Scientist: The target is a response regulator, or one domain of it, from the Bacteroidota/Chlorobiota group.

Target: MSKILIAEDEVLMLKALEFKLKKDGYQVDVAADGRQAMEKVKSNTYDLILTDIMMPFVGGMEILSYIKNDPIKKSTPVLLISAVGLENVVLEGFHLGADDFIYKPFNLNELSVRIKRYIKQNVF

Starting antibody Fv: VH: QVQLVQSGAEVKKPGASVKVSCKASGYIFGIPLIHWVRQAPGQGLEWMGRILLRPGTTKYAPRLQDRVTMTRDTSTSTVYMELSSLRSEDTAVYYCARLENNVRLASDVWGQGTTVTVSS VL: DVVMTQSPLSLPVTLGQPASISCKSSQSLVGSYGVTYLNWFQQRPGQSPRRLIYKASDRSSGVPDRFSGSGSGTDFTLKISRVEAEDVGVYYCMQVDPSTSTFGQGTRLEIK

Computed backbone of the complex, before any changes:
Amino acid sequence: MSKILIAEDEVLMLKALEFKLKKDGYQVDVAADGRQAMEKVKSNTYDLILTDIMMPFVGGMEILSYIKNDPIKKSTPVLLISAVGLENVVLEGFHLGADDFIYKPFNLNELSVRIKRYIKQNVF
Amino acid sequence: QVQLVQSGAEVKKPGASVKVSCKASGYIFGIPLIHWVRQAPGQGLEWMGRILLRPGTTKYAPRLQDRVTMTRDTSTSTVYMELSSLRSEDTAVYYCARLENNVRLASDVWGQGTTVTVSS
Amino acid sequence: DVVMTQSPLSLPVTLGQPASISCKSSQSLVGSYGVTYLNWFQQRPGQSPRRLIYKASDRSSGVPDRFSGSGSGTDFTLKISRVEAEDVGVYYCMQVDPSTSTFGQGTRLEIK
Repeated sequence: MSKILIAEDEVLMLKALEFKLKKDGYQVDVAADGRQAMEKVKSNTYDLILTDIMMPFVGGMEILSYIKNDPIKKSTPVLLISAVGLENVVLEGFHLGADDFIYKPFNLNELSVRIKRYIKQNVF
Repeated sequence: QVQLVQSGAEVKKPGASVKVSCKASGYIFGIPLIHWVRQAPGQGLEWMGRILLRPGTTKYAPRLQDRVTMTRDTSTSTVYMELSSLRSEDTAVYYCARLENNVRLASDVWGQGTTVTVSS
Repeated sequence: DVVMTQSPLSLPVTLGQPASISCKSSQSLVGSYGVTYLNWFQQRPGQSPRRLIYKASDRSSGVPDRFSGSGSGTDFTLKISRVEAEDVGVYYCMQVDPSTSTFGQGTRLEIK
């Protein structure tokens, strides 16, 4: 069973994502802010990380940098959730090695398809 | 495997414009950032600019920003580079490229190049 | 306005011997998250360029391990441990700024 971390500080969004991905058959950990997310990525192994760019304390870009600079963890897919208008952040994310960007507002079914694609490529 | 396929060679007169296309194939639309690079005969590589496909925002090399426009059509997975007010020094091979630093992707992807010749 | 300066511009090398190419930037290429945005490209005669190295030291997929990149801040080196005939071509460093990007002038590698 593939394990996903969701880092999102908006409670309704986080609950919707958690519900959707658990329904899709994933083991899901949640983090309501960047500090929780960083602690979890340091102490756990995930098959995919979905994180908002803008979060209290530690942002999604810092999570991305940590993952992609680690010799073992850098193969873990990291998908960033972004508001429109964060062009330089998105560009830096791709330079750091982000696997995808998902702009708000987004379709949960479309997100599920993208996640499944990244998870299957990793496993196989 | 992802491929970038560019439009064919062009011959133009000074003062005209040229529009080169670059179509992604062999991959679901997920190439978010395309660079344009040109190379004059016997010269090195010159970065012209890039386009971020979502939402379509661009940045251009300062030397070219008054004459270059980059656009995209997400429905056809195609990007375009248009260079106006052509001069003889714009004679070059024009490349589109995906250059993101992602270990999961096989490698960078370059188009085959489009020769643009500007002569009177 | 980042200026990328390569040396040497011409590099004749004996087959089987090492080669080293220097690239210097006019300002630090270390980004906000501690990653160095410096790429190395190879262009063989008559071909499109291909990336050898990204993030100053990471080898791209399919690039032989005889190619290595090193350096930090403003001073970078591409090394080829044992030059092979297929390594003939022009080598470029490239800085990748979130705003703009710049290539070095190129280093032509030739077999003596």

Where does the antibody sit?

Colleague: On a surface of helices, loops and a strand, which includes target residues E87, F94, H95, L96 and D99. Numbering is sequential along each chain, and antibody residues are marked VH or VL. All structures and binding outcomes here are computed, not measured.

Scientist: VH R54 makes a backbone hydrogen bond to target Y103 and lies near positive R114, while VH T57 grazes target E87. Suppose VH R54Q and VH T57D are introduced. What happens to binding?

Colleague: Little change is predicted, so the start remains the running best. The glutamine keeps the bond and rests against target Y103. The aspartate, VH L52 and VH P55 all meet target E87. Removing one charge repulsion may be offset by creating another.

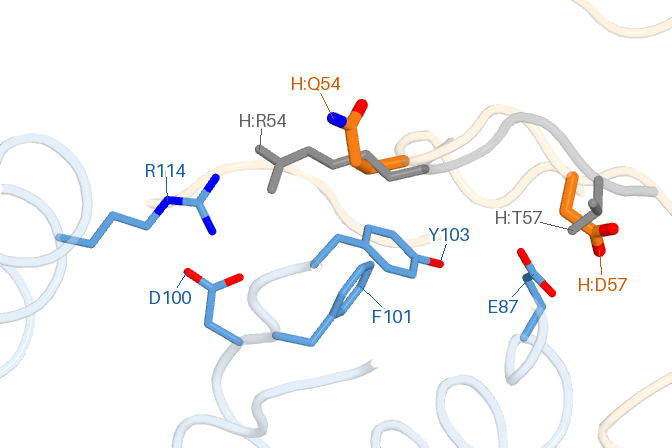
VH R54Q and VH T57D near target E87, Y103 and R114, with old side chains gray, new ones orange and target residues blue. These views use one predicted model apiece and draw its polar contacts as dashes; only those that persist from model to model count as bonds in the text.

Scientist: VL V96 lies against target H95. Your verdict on VL V96Q: tighter, looser or the same?

Colleague: Tighter, in the prediction, and it is carried forward. Glutamine still lies against target H95, while VH L52 gains contact with target E87 and VH R104 with target S75. A longer, polar side chain may suit the histidine better.

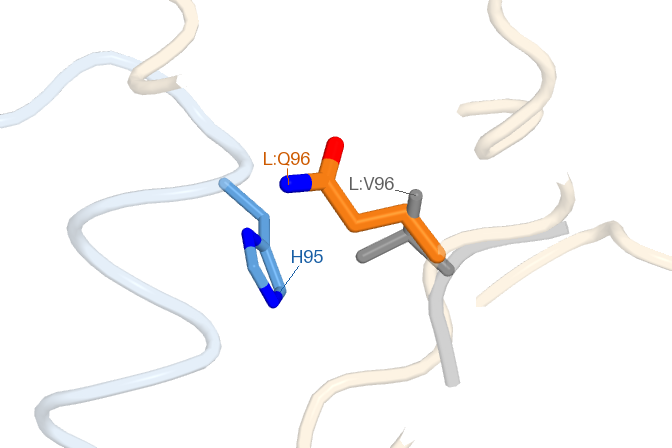
VL V96Q beside target H95.

Scientist: VH E100 only brushes target F94. Does VH E100R push affinity up or down?

Colleague: Up, as modelled, making this the running best. Arginine packs against target F94 and hydrogen-bonds to the backbone of A98 and D99, though some contacts elsewhere disappear. Its reach and positive charge probably suit this acidic stretch better than glutamate does.

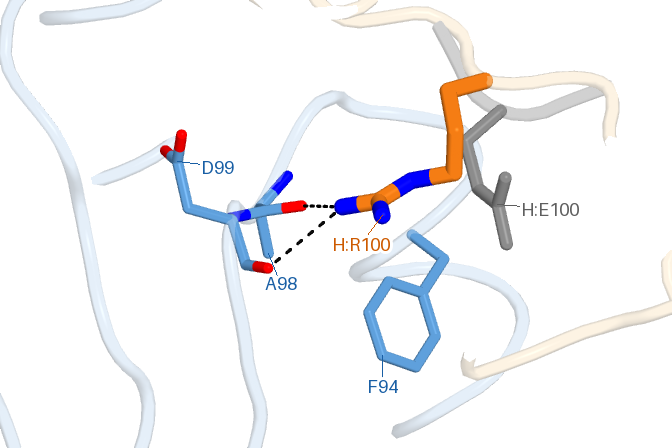
VH E100R with target F94, A98 and D99.

Scientist: VH T57 sits at the edge of target E87. Does the VH T57Y variant bind more tightly than the running best?

Colleague: No, predicted binding is essentially unchanged, and threonine stays. Tyrosine bonds to the target's G85 backbone and touches G85 and E87, contacts that bring no evident benefit.

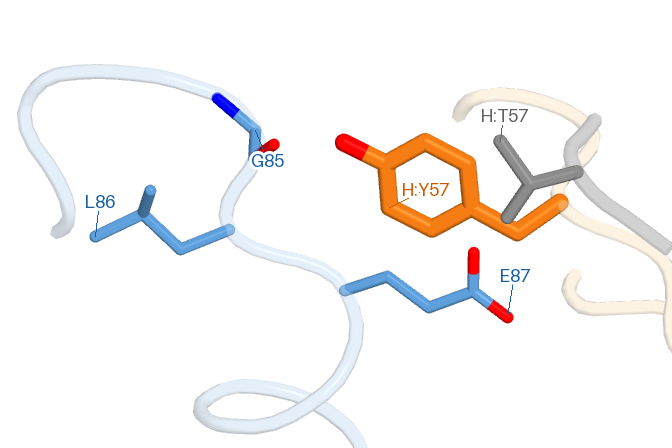
VH T57Y with target G85, L86 and E87.

Scientist: Neither VL V30 nor VL A56 has a lasting target contact. Does the antibody bind better with VL V30L and VL A56G?

Colleague: No, it is expected to bind about the same, so neither is kept. Both remain off the target, which probably explains this, although VH L52 picks up target E87 and VH R104 bonds to the target's Q121 backbone.

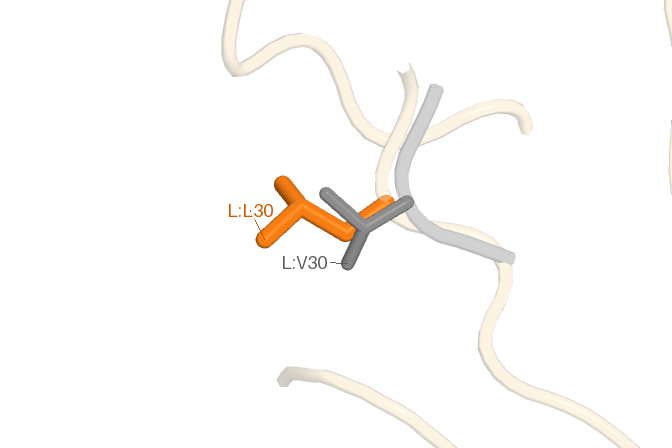
VL V30L, with no target residue close enough to draw.

Scientist: VH N102 hydrogen-bonds to target D99 and the G97 backbone, and VL G31 skims target E92. Which way does affinity move with VH N102H and VL G31R?

Colleague: Sharply downward in the prediction, so both are dropped. Histidine keeps target D99 but loses G97, and arginine finds no steady partner. VH L52 also leaves target F94, and VL Y33 leaves target E92. The added bulk may unsettle the loops, but either substitution could be responsible.

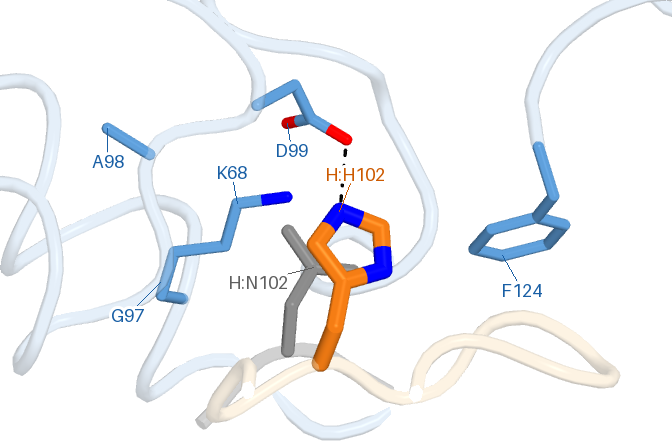
VH N102H near target G97, A98 and D99.

Scientist: VH R54 now has a salt bridge to target D100 alongside its Y103 bond. VL K55 rests on target L96 and bonds to its backbone. Suppose VH R54K and VL K55N go in. What happens?

Colleague: Binding is predicted to weaken, and neither is kept. The new lysine holds target Y103 but loses the bridge and remains near R114. The asparagine bonds to the target's H95 backbone, as does VL Q96, while VH L52 loses target F94. Asparagine may be too short to cover target L96, though the two effects cannot be separated.

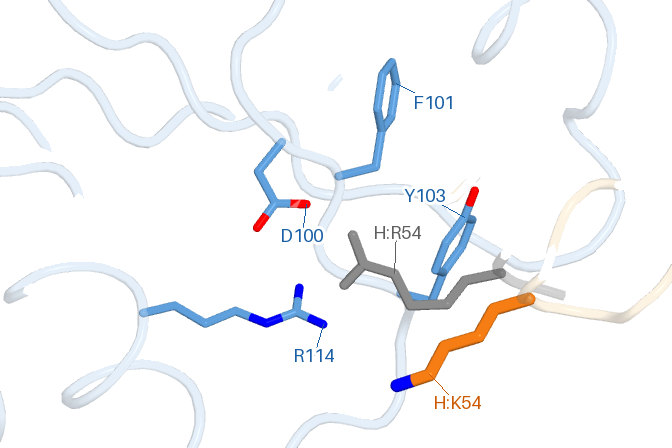
VH R54K with target D100, Y103 and R114.

Scientist: VH Y27 leans on target R117, and VL S32 makes a backbone hydrogen bond to target E92. Tighter, looser or the same with VH Y27W and VL S32H?

Colleague: The same, as computed, so the running best stands. Tryptophan covers both target R117 and Y118, while histidine hardly reaches E92. A gain and a loss may cancel.

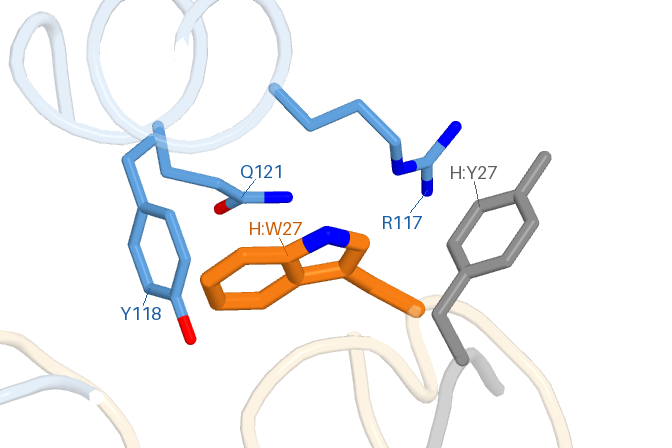
VH Y27W beside target R117, Y118 and Q121.

Scientist: VH R54 still engages target D100 and Y103. In your opinion, does VH R54Q alone push affinity up or down?

Colleague: Neither, the prediction suggests, and arginine stays. Glutamine loses the salt bridge but keeps the backbone bond and packs against target Y103, while VH R104 gains a bond to target N122. Relief from repulsion by target R114 may repay the lost bridge.

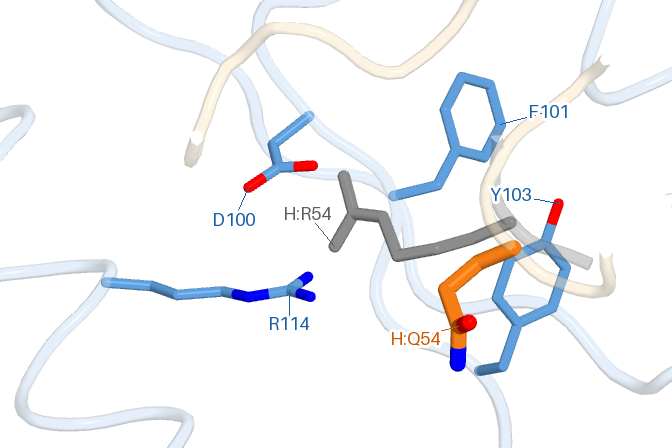
VH R54Q with target D100, Y103 and R114.

Scientist: VH F29 nestles against target R114, R117 and Y118, and VH P55 against target Y103. Does a variant with VH F29R and VH P55N bind more tightly than the running best?

Colleague: No, modelled binding is weaker, so it is set aside. Arginine merely grazes target R117, asparagine bonds to target E87, and VH R54 loses its bond to target Y103. A positive charge probably fits poorly among arginines, and proline may have held its loop in shape.

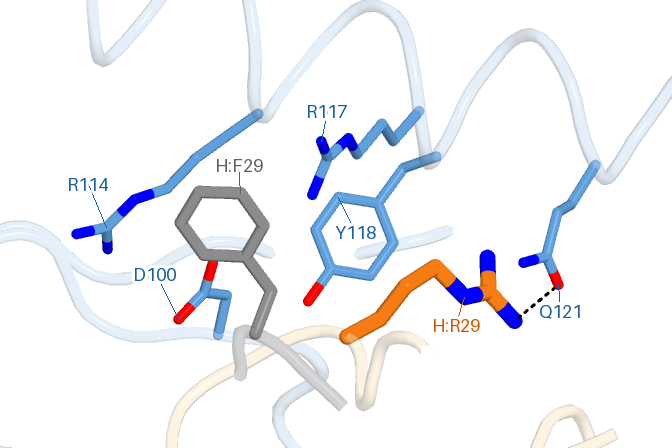
VH F29R near target R114, R117 and Y118.

Scientist: VH T57 scarcely meets target E87, and VH L105 has no stable contact. Does the antibody bind better with VH T57S and VH L105Y?

Colleague: Yes, better by prediction, and both join the running best. Serine hydrogen-bonds to target E87, while tyrosine lies against target D99 and bonds to Q121. Both hydroxyls plausibly find polar partners, but neither substitution can take sole credit.

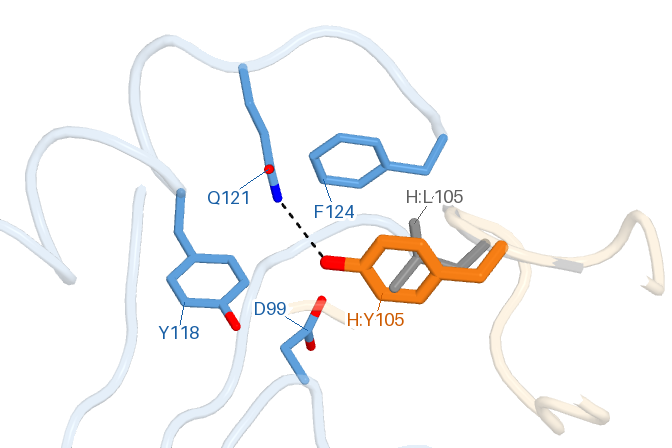
VH L105Y with target D99, Y118, Q121 and F124.

Scientist: VH R54 retains its bridge to target D100 and its bond to Y103. Which direction does affinity move with VH R54D?

Colleague: Predicted affinity stays put, so arginine remains. Aspartate keeps the backbone bond and rests on target Y103. Tolerance of a charge reversal suggests that target D100 and R114 have opposing effects here.

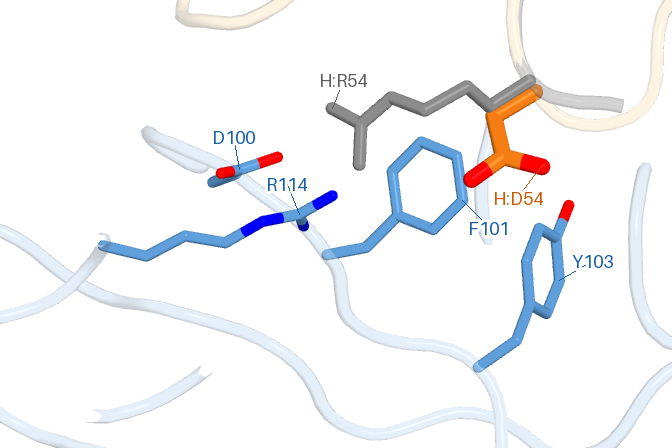
VH R54D with target D100, Y103 and R114.

Scientist: VH R104 touches target P77, forms a salt bridge with D99 and bonds to the Y118 backbone. Suppose VH R104N is introduced. What happens to binding?

Colleague: Hardly any change is expected, and it is not adopted. Asparagine hydrogen-bonds to target D99 and the S75 backbone and packs against S75, which may replace what arginine provides.

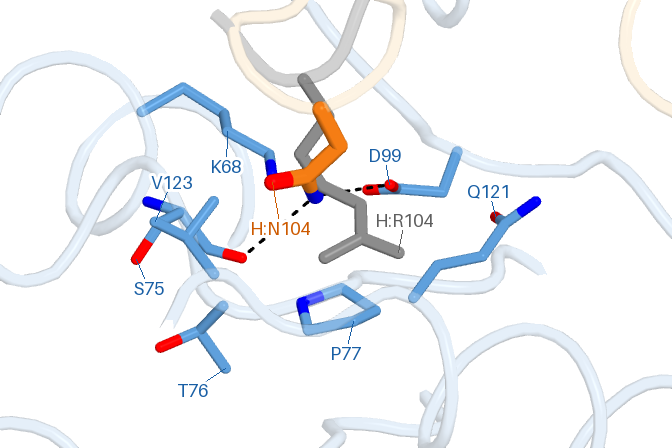
VH R104N near target S75, P77 and D99.

Scientist: VH Y27 contacts target R117, and VH R104 holds target P77, D99 and Y118. Your verdict on VH Y27W with VH R104Q?

Colleague: Looser, as predicted, so neither is kept. Tryptophan again covers target R117 and Y118, but glutamine only brushes its neighbours, and VH N102 loses its bond to target D99. Since tryptophan is tolerated in another pairing, the lost bonds to that aspartate are the likelier cause.

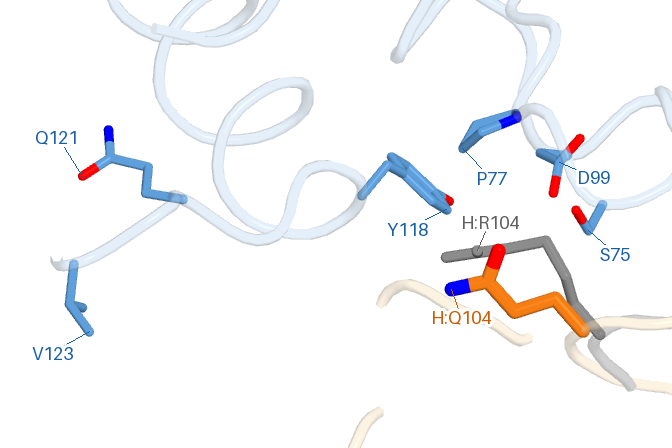
VH R104Q near target S75, P77, D99 and Y118.

Scientist: Which design is best overall?

Colleague: The one carrying VL V96Q, VH E100R, VH T57S and VH L105Y. It is predicted to bind far better than the start, with a confidently modelled interface.

Its sequence: VH: QVQLVQSGAEVKKPGASVKVSCKASGYIFGIPLIHWVRQAPGQGLEWMGRILLRPGSTKYAPRLQDRVTMTRDTSTSTVYMELSSLRSEDTAVYYCARLRNNVRYASDVWGQGTTVTVSS VL: DVVMTQSPLSLPVTLGQPASISCKSSQSLVGSYGVTYLNWFQQRPGQSPRRLIYKASDRSSGVPDRFSGSGSGTDFTLKISRVEAEDVGVYYCMQQDPSTSTFGQGTRLEIK

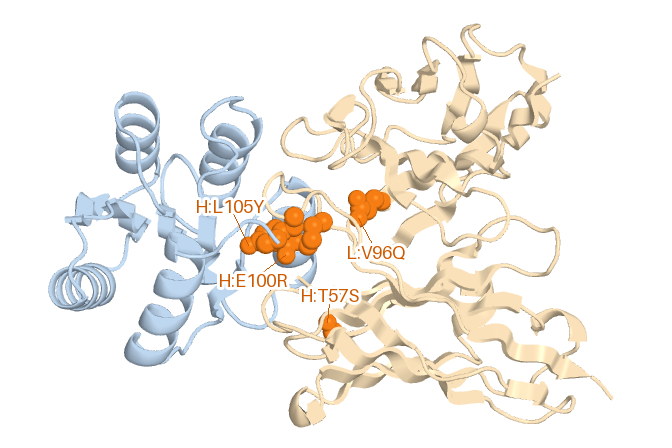
The final complex, with the target pale blue, the binder pale orange and side chains that differ from the start as orange spheres.

Scientist: What does this target want from a binder?

Colleague: The predictions favor hydrogen bonds from the third VH loop to the target's H95 to D99 stretch. That means arginine at VH 100, asparagines at VH 101 and 102, and a side chain at VH 104 that bonds to target D99, as arginine and asparagine do. They also favor glutamine at VL 96 against target H95, and tyrosine at VH 105 together with serine at VH 57.

Around these, VH P32 and VH L52 give target F94 nonpolar cover, while VL Y33, VL Y37 and VL K55 hold the target's E92, H95 and L96 patch. VH 54 accepts arginine, glutamine or aspartate, each keeping the backbone bond to target Y103.

The cautions are less certain because they come from paired substitutions. The predictions disfavor added bulk at VH 102 and VL 31, replacing VH F29 and VH P55 with charged or polar residues, shortening VL K55 alongside VH R54K, and loosening the hold on target D99.